A tryptophan, set in a loop between a serine and a leucine, was the most distinctive residue of the binding site on this target, an ASCH domain-containing protein from Pseudomonadota. The binder was a 64-residue miniprotein that met the site with an N-terminal loop and two helices. All structures and binding effects here were computed rather than measured, and may be mistaken.

Target sequence, possibly one domain of the protein: MLKYHGINHKGHTMKYQALSILKPAVDLILDGKKNIEIRSWLPPEIPMKNVVIVQNQKYLSSDEDIDDGIALAIVDFTEFKIWTKNDYNDSDPSIRLGRTWKEGYFTWKIENIRRLTKPIRCKAMKGIYQLDLNDIELV

Starting binder sequence: QQYDNGDPEYFARIAEVVAKLKEKYPGLSAEDYEKLAVAVAMKLQRDFIAGDPAFEKLYNLIMQ

Predicted starting complex, target first:
């Protein structure tokens, strides 16, 4: 049971924490080209393990915003640091996706990426939210 | 997503507190400052989300 605590038991709906990430940033993460997420906020507890990554298409600006999403992977967020100007200057320009450095942000280190064998359509919401998923299989 | 989904006004106040910590505790090593900054930011965010008055108390203590 502990082995699957954050992951679906076959034939049952399981609850997961989820985070929405816009395309194309999610592709860079899943391809191993980008190993951090950059946010101006921190999760309520760290580390944050077994988080479902939901790809979505549009920026979610208010708590009521919902987008069509696709659950693609489960990851861990393991280290949380202040995002410095030096971090930005040292980063590969090709993965910046138009972002410039701004004071007040944190890096969330991404580890243990586990892809779903079958992507699952779901709702994408702002922040960290609960997602009910059935029949998860990991590669 | 390049920008977070949080409340910009409240997160800007948290960022102010984080920046102030270095002035308030000048004897900290860079590593200890980093650990304190993350811990304080998490506490402030948790209190804000919960609507806990402890948010304003900690904010004011550090910013004074």
């Amino acid at each position: 049971m502990l082995k699957y605590h954050g992951i679906n038991h076959k034939g049952h709906t399981m609850k997961y924490q989820a985070l929405s990430i816009l395309k194309p940033a999610v592709d860079l993460i899943l391809d191993g080209k980008k190993n951090i997420e950059i946010r101006s906020w921190l999760p309520p507890e760290i580390p944050m393990k077994n988080v479902v990554i939901v790809q979505n298409q549009k920026y979610l600006s208010s708590d009521e915003d919902i987008d069509d999403g696709i659950a693609l992977a489960i990851v861990d967020f393991t280290e949380f640091k202040i995002w410095t100007k030096n971090d930005y200057n040292d980063s590969d320009p090709s993965i910046r996706l138009g972002r410039t450095w701004k004071e007040g942000y944190f890096t969330w280190k991404i580890e243990n990426i586990r892809r779903l064998t079958k992507p699952i359509r779901c709702k994408a919401m702002k922040g960290i939210y609960q997602l009910d998923l059935n029949d998860i299989e990991l590669v | 997503q390049q920008y977070d989904n949080g409340d910009p006004e409240y997160f800007a106040r948290i960022a102010e507190v984080v920046a102030k910590l270095k002035e308030k505790y000048p004897g900290l090593s860079a590593e200890d400052y980093e650990k304190l900054a993350v811990a304080v930011a998490m506490k402030l965010q948790r209190d804000f989300i919960a609507g806990d008055p402890a948010f304003e108390k900690l904010y004011n203590l550090i910013m004074q």

Each mutant was made from the running best, initially the starting binder, and compared with it.

## Y33L and Q45A

Two mutations altered the binder's second helix. Y33 had rested against target I82, while Q45 had lain against target W41 and L42 and hydrogen-bonded to the L42 backbone. Together, Y33L and Q45A were predicted to be severely damaging. The mutant had no reliable binding mode from which to read new contacts. Alanine cannot replace glutamine's side-chain hydrogen bond, a plausible cost, but this pair alone could not separate the two effects.

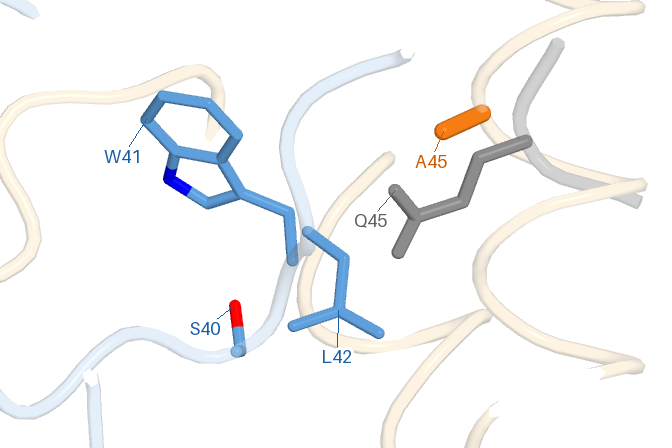
Binder mutation Q45A beside target S40, W41 and L42, with the old side chain in gray, the new one in orange and target residues in blue. Throughout, dashed lines are the polar contacts of just the one model drawn; the text counts only contacts that most of the models share.

## N5Y

N5Y put an aromatic ring into the binder's loop, where asparagine had touched target K126. The change was predicted to be tolerated, and the starting binder remained the running best. The tyrosine found no lasting partner, and the binder shifted, losing the packing of Y3 against target Y59 and of D4 against target R39 and S40. The contacts did not explain why these losses cost so little.

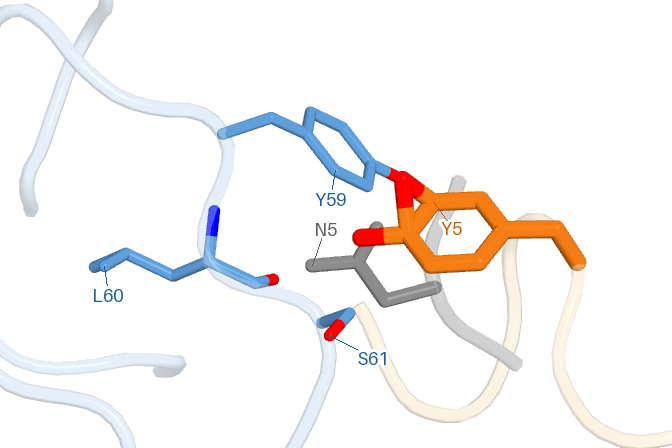
Binder mutation N5Y near target Y59, L60 and S61, with the old binder superimposed on the new pose.

## G6L and V38F

G6L and V38F enlarged two binder residues. G6, in the loop, had only grazed target W41 and K126, and V38, in the second helix, had lightly brushed target L42, I46, F80 and K81. The modelled interface deteriorated sharply, leaving no dependable placement. Light contact need not mean spare room: the ring may have been too bulky, or the loop may have needed glycine's flexibility.

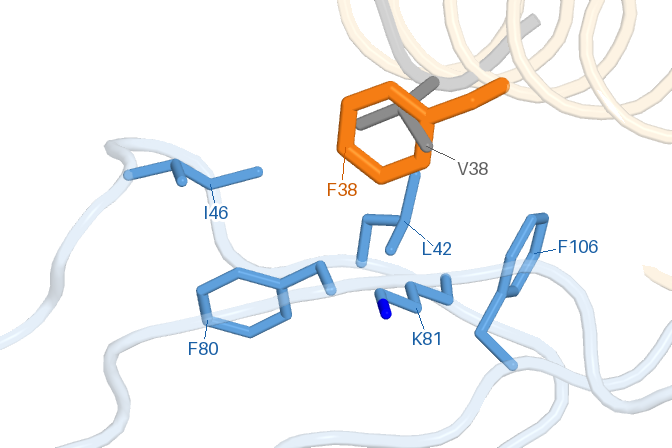
Binder mutation V38F among target L42, I46, F80, K81 and F106.

## A41Q

A41Q lengthened a side chain in the binder's second helix, where the alanine methyl had sat against target F106. This single mutation was predicted to be highly damaging, and no credible complex emerged. Alanine probably let the helix approach the aromatic ring closely, whereas glutamine would have needed both more space and partners for its polar amide.

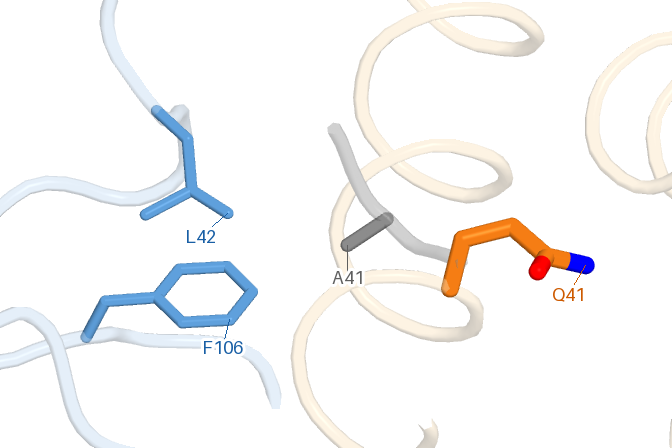
Binder mutation A41Q beside target L42 and F106.

## M42N

Binder M42 had reached across target L42, E45 and I46 before M42N exchanged it for a short amide. The modelled interface deteriorated greatly, and the binder could no longer be placed with confidence. Methionine's flexible, nonpolar chain suits leucine and isoleucine neighbours, and asparagine presumably lacked both the reach and the hydrophobicity to cover them.

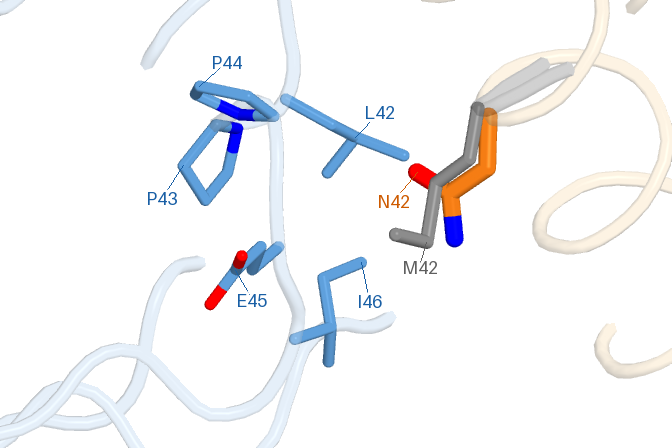
Binder mutation M42N beside target L42, P43, P44, E45 and I46.

## Q1D and Q2P

Q1D and Q2P replaced the binder's first two residues. Q1 had made only glancing contact with target L22, while Q2 had leaned on target R99 and hydrogen-bonded to it through its own backbone. The pair was predicted to be strongly advantageous, and both mutations entered the running best.

D1 formed a salt bridge with target R99 and a hydrogen bond with target Y105, while P2 just skimmed target L22 and Y59. Binder Y3 left target Y59 for P24, A25 and L97, and binder R46 lost its hydrogen bond to the backbone of target P44. The charge pair may have anchored the terminus while proline stiffened the loop, but neither mutation was tested alone.

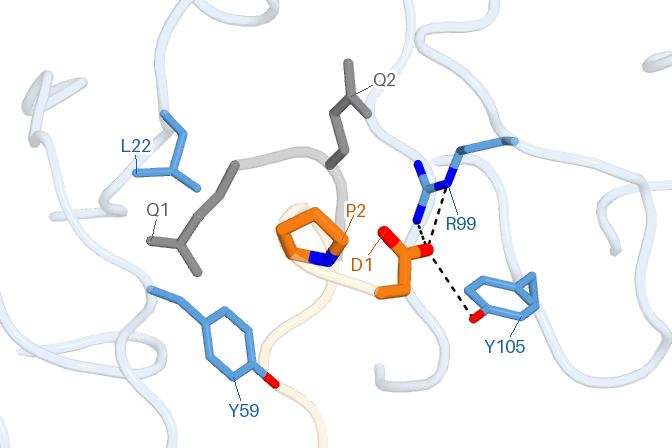
Binder mutations Q1D and Q2P near target L22, Y59, R99 and Y105, with the old binder superimposed on the new pose.

## A19V

A19V added a branched side chain to the binder's first helix, where alanine had contacted target E103. The modelled interface held about level, and the mutation was not kept. Valine met the same glutamate, while binder V18 lost touch with it. Binder D4 and N5 gained hydrogen bonds to target Y105 and the L60 backbone, respectively, and binder V38 met target F80, all without a clear net benefit.

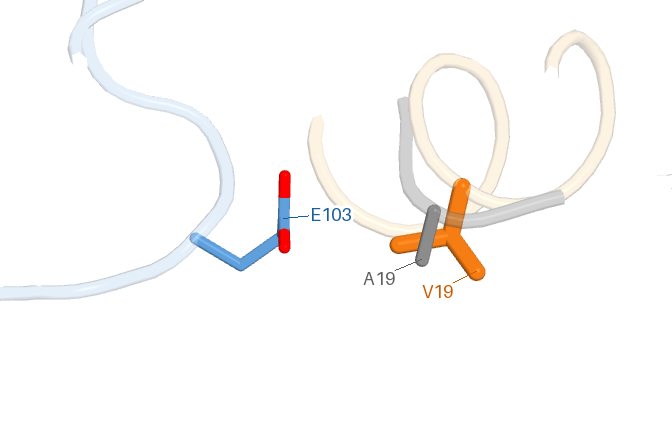
Binder mutation A19V beside target E103.

## E34S

In the second helix, binder E34 had lain against target K81 and I82 and hydrogen-bonded to the I82 backbone. With E34S the modelled interface improved, and serine was carried forward. S34 also bonded to that backbone, binder V38 gained contact with target K81, and binder N5 lost a hydrogen bond to target R39. A small hydroxyl may have satisfied the backbone without the cost of partly burying a carboxylate.

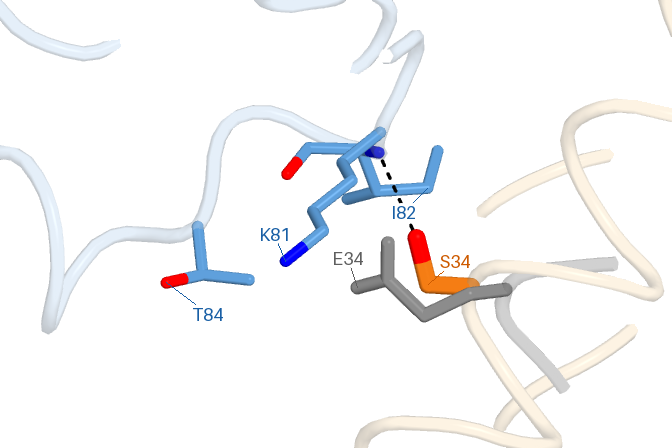
Binder mutation E34S beside target K81, I82 and T84.

## D4T and A37R

This mutant combined D4T in the loop with A37R in the second helix. Binder D4 had touched target R39 and Y105, formed a salt bridge with R99 and used its backbone to hydrogen-bond to S40. Binder A37 had sat against target I82. The combination was predicted to be very damaging and gave no trustworthy bound structure. Loss of the negative charge, crowding of the isoleucine by arginine, or both could have been responsible.

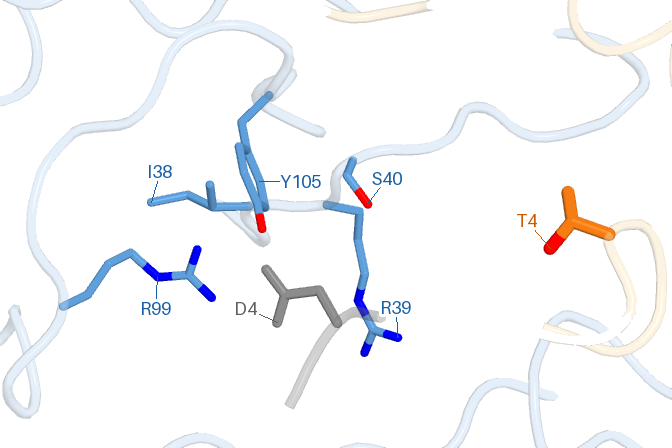
Binder mutation D4T, overlaid on the earlier pose, near target I38, R39, S40, R99 and Y105.

## N5W

In the running best, binder N5 lay against target Y59 and hydrogen-bonded to it. N5W was predicted to be tolerated, with no clear gain, so asparagine stayed. The new indole settled against target W41 instead, suggesting an exchange of one contact for another of similar worth. As with tyrosine, the loop seemed able to accommodate a large ring here without profiting from it.

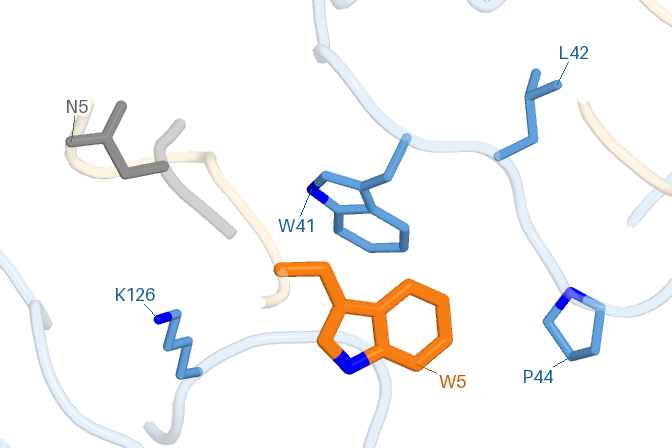
Binder mutation N5W near target W41, L42, P44 and K126, with the old binder superimposed on the new pose.

## P2W

P2W replaced the binder proline that by then rested on target Y59. The modelled interface neither improved nor deteriorated appreciably, and proline was retained. Tryptophan reached target I38, R96 and R99, and binder Y3 added contacts with target S20, I21 and Y59. The broader packing may have been offset by the loss of proline's backbone restraint.

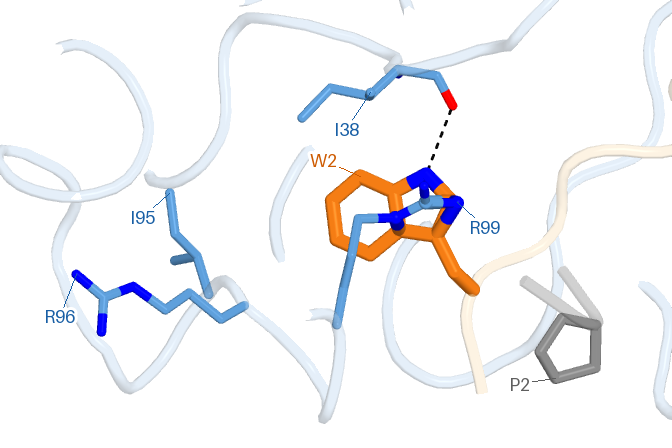
Binder mutation P2W near target I38, I95, R96 and R99, with the old binder superimposed on the new pose.

## N5S and V38E

N5S shortened the binder residue that hydrogen-bonded to target Y59, and V38E put a carboxylate where valine had nestled against target F80, K81 and F106. The modelled interface deteriorated severely, with no well-defined complex remaining. Since position 5 had accepted other substitutions, suspicion fell on the charge beside two phenylalanines, although the double mutant could not establish this.

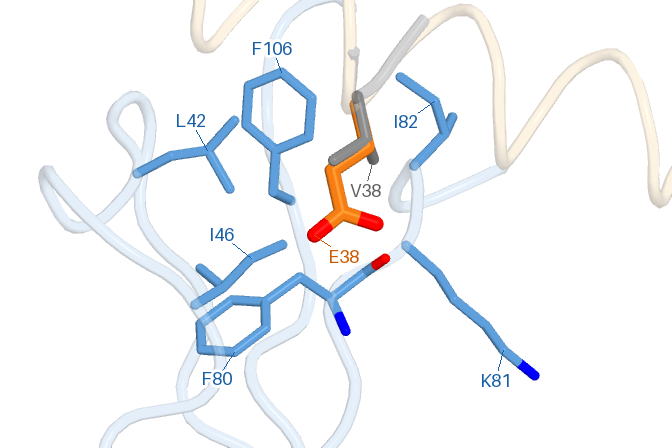
Binder mutation V38E, overlaid on the earlier pose, among target L42, I46, F80, K81, I82 and F106.

## D4N and G6S

D4N neutralized the binder aspartate that had paired with target R99 and contacted R39, S40 and Y105. G6S added a side chain where glycine had scarcely reached target S40. The two were predicted to be heavily damaging, and the binder's position became uncertain. Asparagine preserves aspartate's approximate shape, so the charge may have mattered. However, both mutants at position 4 carried a second mutation, and here serine might equally have disturbed a turn that depended on glycine.

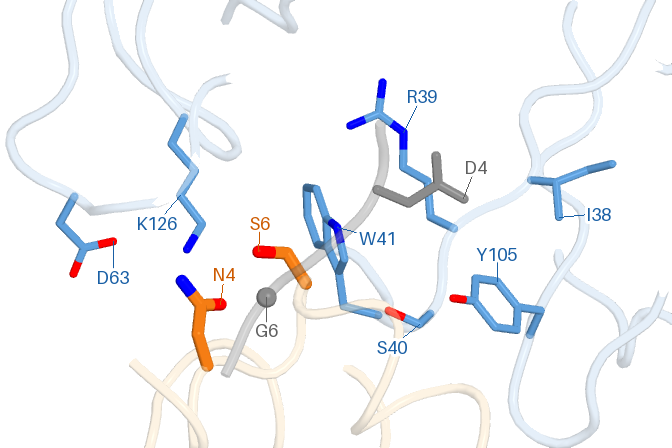
Binder mutations D4N and G6S, overlaid on the earlier pose, near target residues including R39, S40, W41 and Y105.

## A19L and V38A

A19L enlarged the binder residue next to target E103, while V38A trimmed the one against target F80, K81 and F106. The modelled interface deteriorated drastically, and no convincing arrangement was found. Alanine may have left the hydrophobic patch underfilled. Leucine at position 19 could also have contributed, even though valine had been tolerated there.

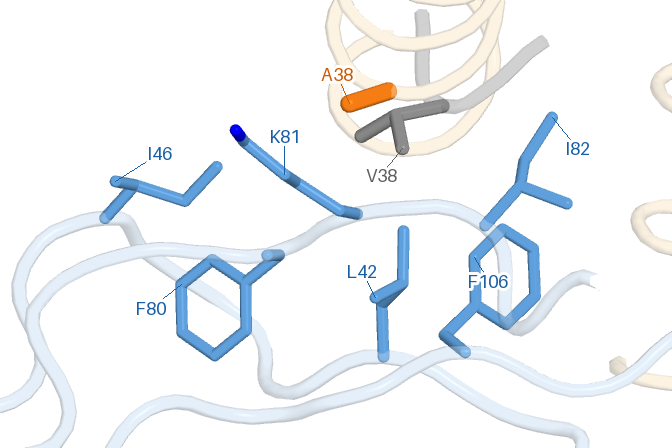
Binder mutation V38A among target L42, I46, F80, K81, I82 and F106.

## V38E

V38E was next made alone, again replacing the binder valine that touched target F80, K81 and F106. It was predicted to be severely damaging, with no reliable binding mode, so this mutation was sufficient to account for the earlier result with N5S. The nearby lysine apparently could not repay the cost of stripping water from a carboxylate in a largely nonpolar patch.

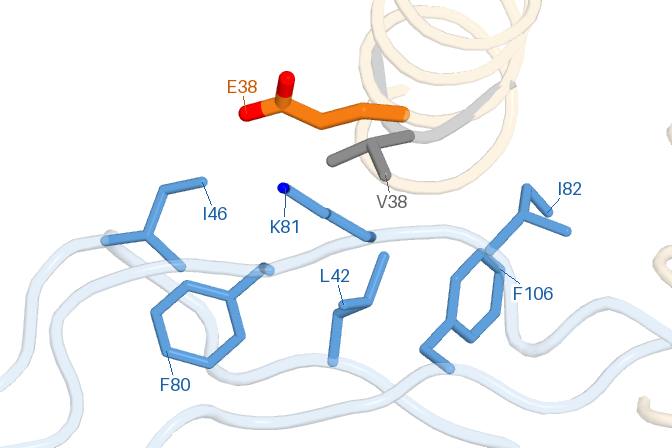
Binder mutation V38E, overlaid on the earlier pose, with target L42, I46, F80, K81, I82 and F106.

## Y33L

Y33L by itself exchanged the binder tyrosine resting on target I82 for a smaller, aliphatic residue. It was predicted to be advantageous and joined the running best. Leucine kept the contact, and binder K22 now lay against target I82 and E103, forming a salt bridge with the glutamate, while binder V38 lost contact with target K81. Removing the ring may have made room for K22. The result also pointed to Q45A as the likelier liability in the first mutant, although that had been made in a different background.

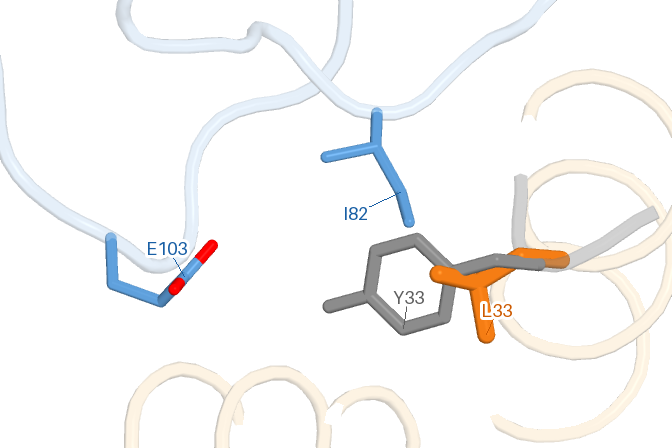
Binder mutation Y33L beside target I82 and E103.

## What the predictions favored

The best design overall carried Q1D, Q2P, Y33L and E34S. Its interface was modelled with confidence and was predicted to be far better than that of the starting binder.

Final binder sequence: DPYDNGDPEYFARIAEVVAKLKEKYPGLSAEDLSKLAVAVAMKLQRDFIAGDPAFEKLYNLIMQ

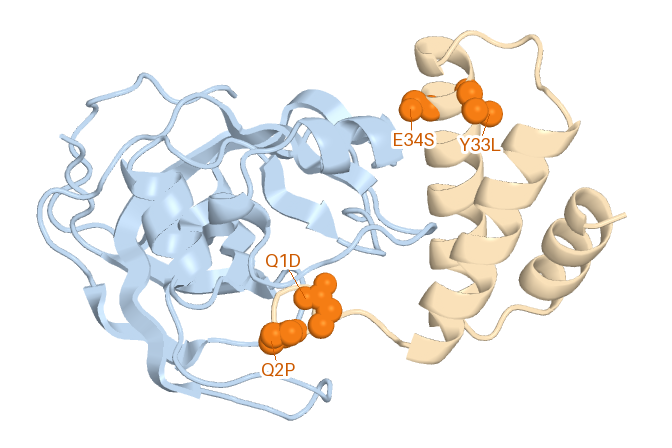
The whole final complex, with the target in pale blue, the binder in pale orange and side chains that differ from the start as orange spheres.

Along the binder's second helix, the predictions favored closely fitted nonpolar side chains: L33 and A37 against target I82, V38 against target F80 and F106, A41 against target F106, and M42 across target L42, E45 and I46. Neutral polar residues flanked this core, with binder S34 and Q45 hydrogen-bonding to the target backbone at I82 and L42, respectively, and Q45 also lying against target W41. From the first helix, binder F11, I14, A15 and V18 covered the target stretch from E103 to F106, and K22 supplied a positive charge for target E103.

In the binder's loop, the favored arrangement had an acidic D1 paired with target R99, an aromatic Y3 against target L22, P24, A25 and L97, and D4 hydrogen-bonded along target R39 to W41. Binder positions 2, 5 and 19 accepted larger residues without predicted gain. The clearest things to avoid were a negative charge at binder position 38, a long polar side chain at 41 and a short polar one at 42. Resizing V38 or replacing D4, G6, A37 or Q45 also looked risky, though that evidence came only from double mutants.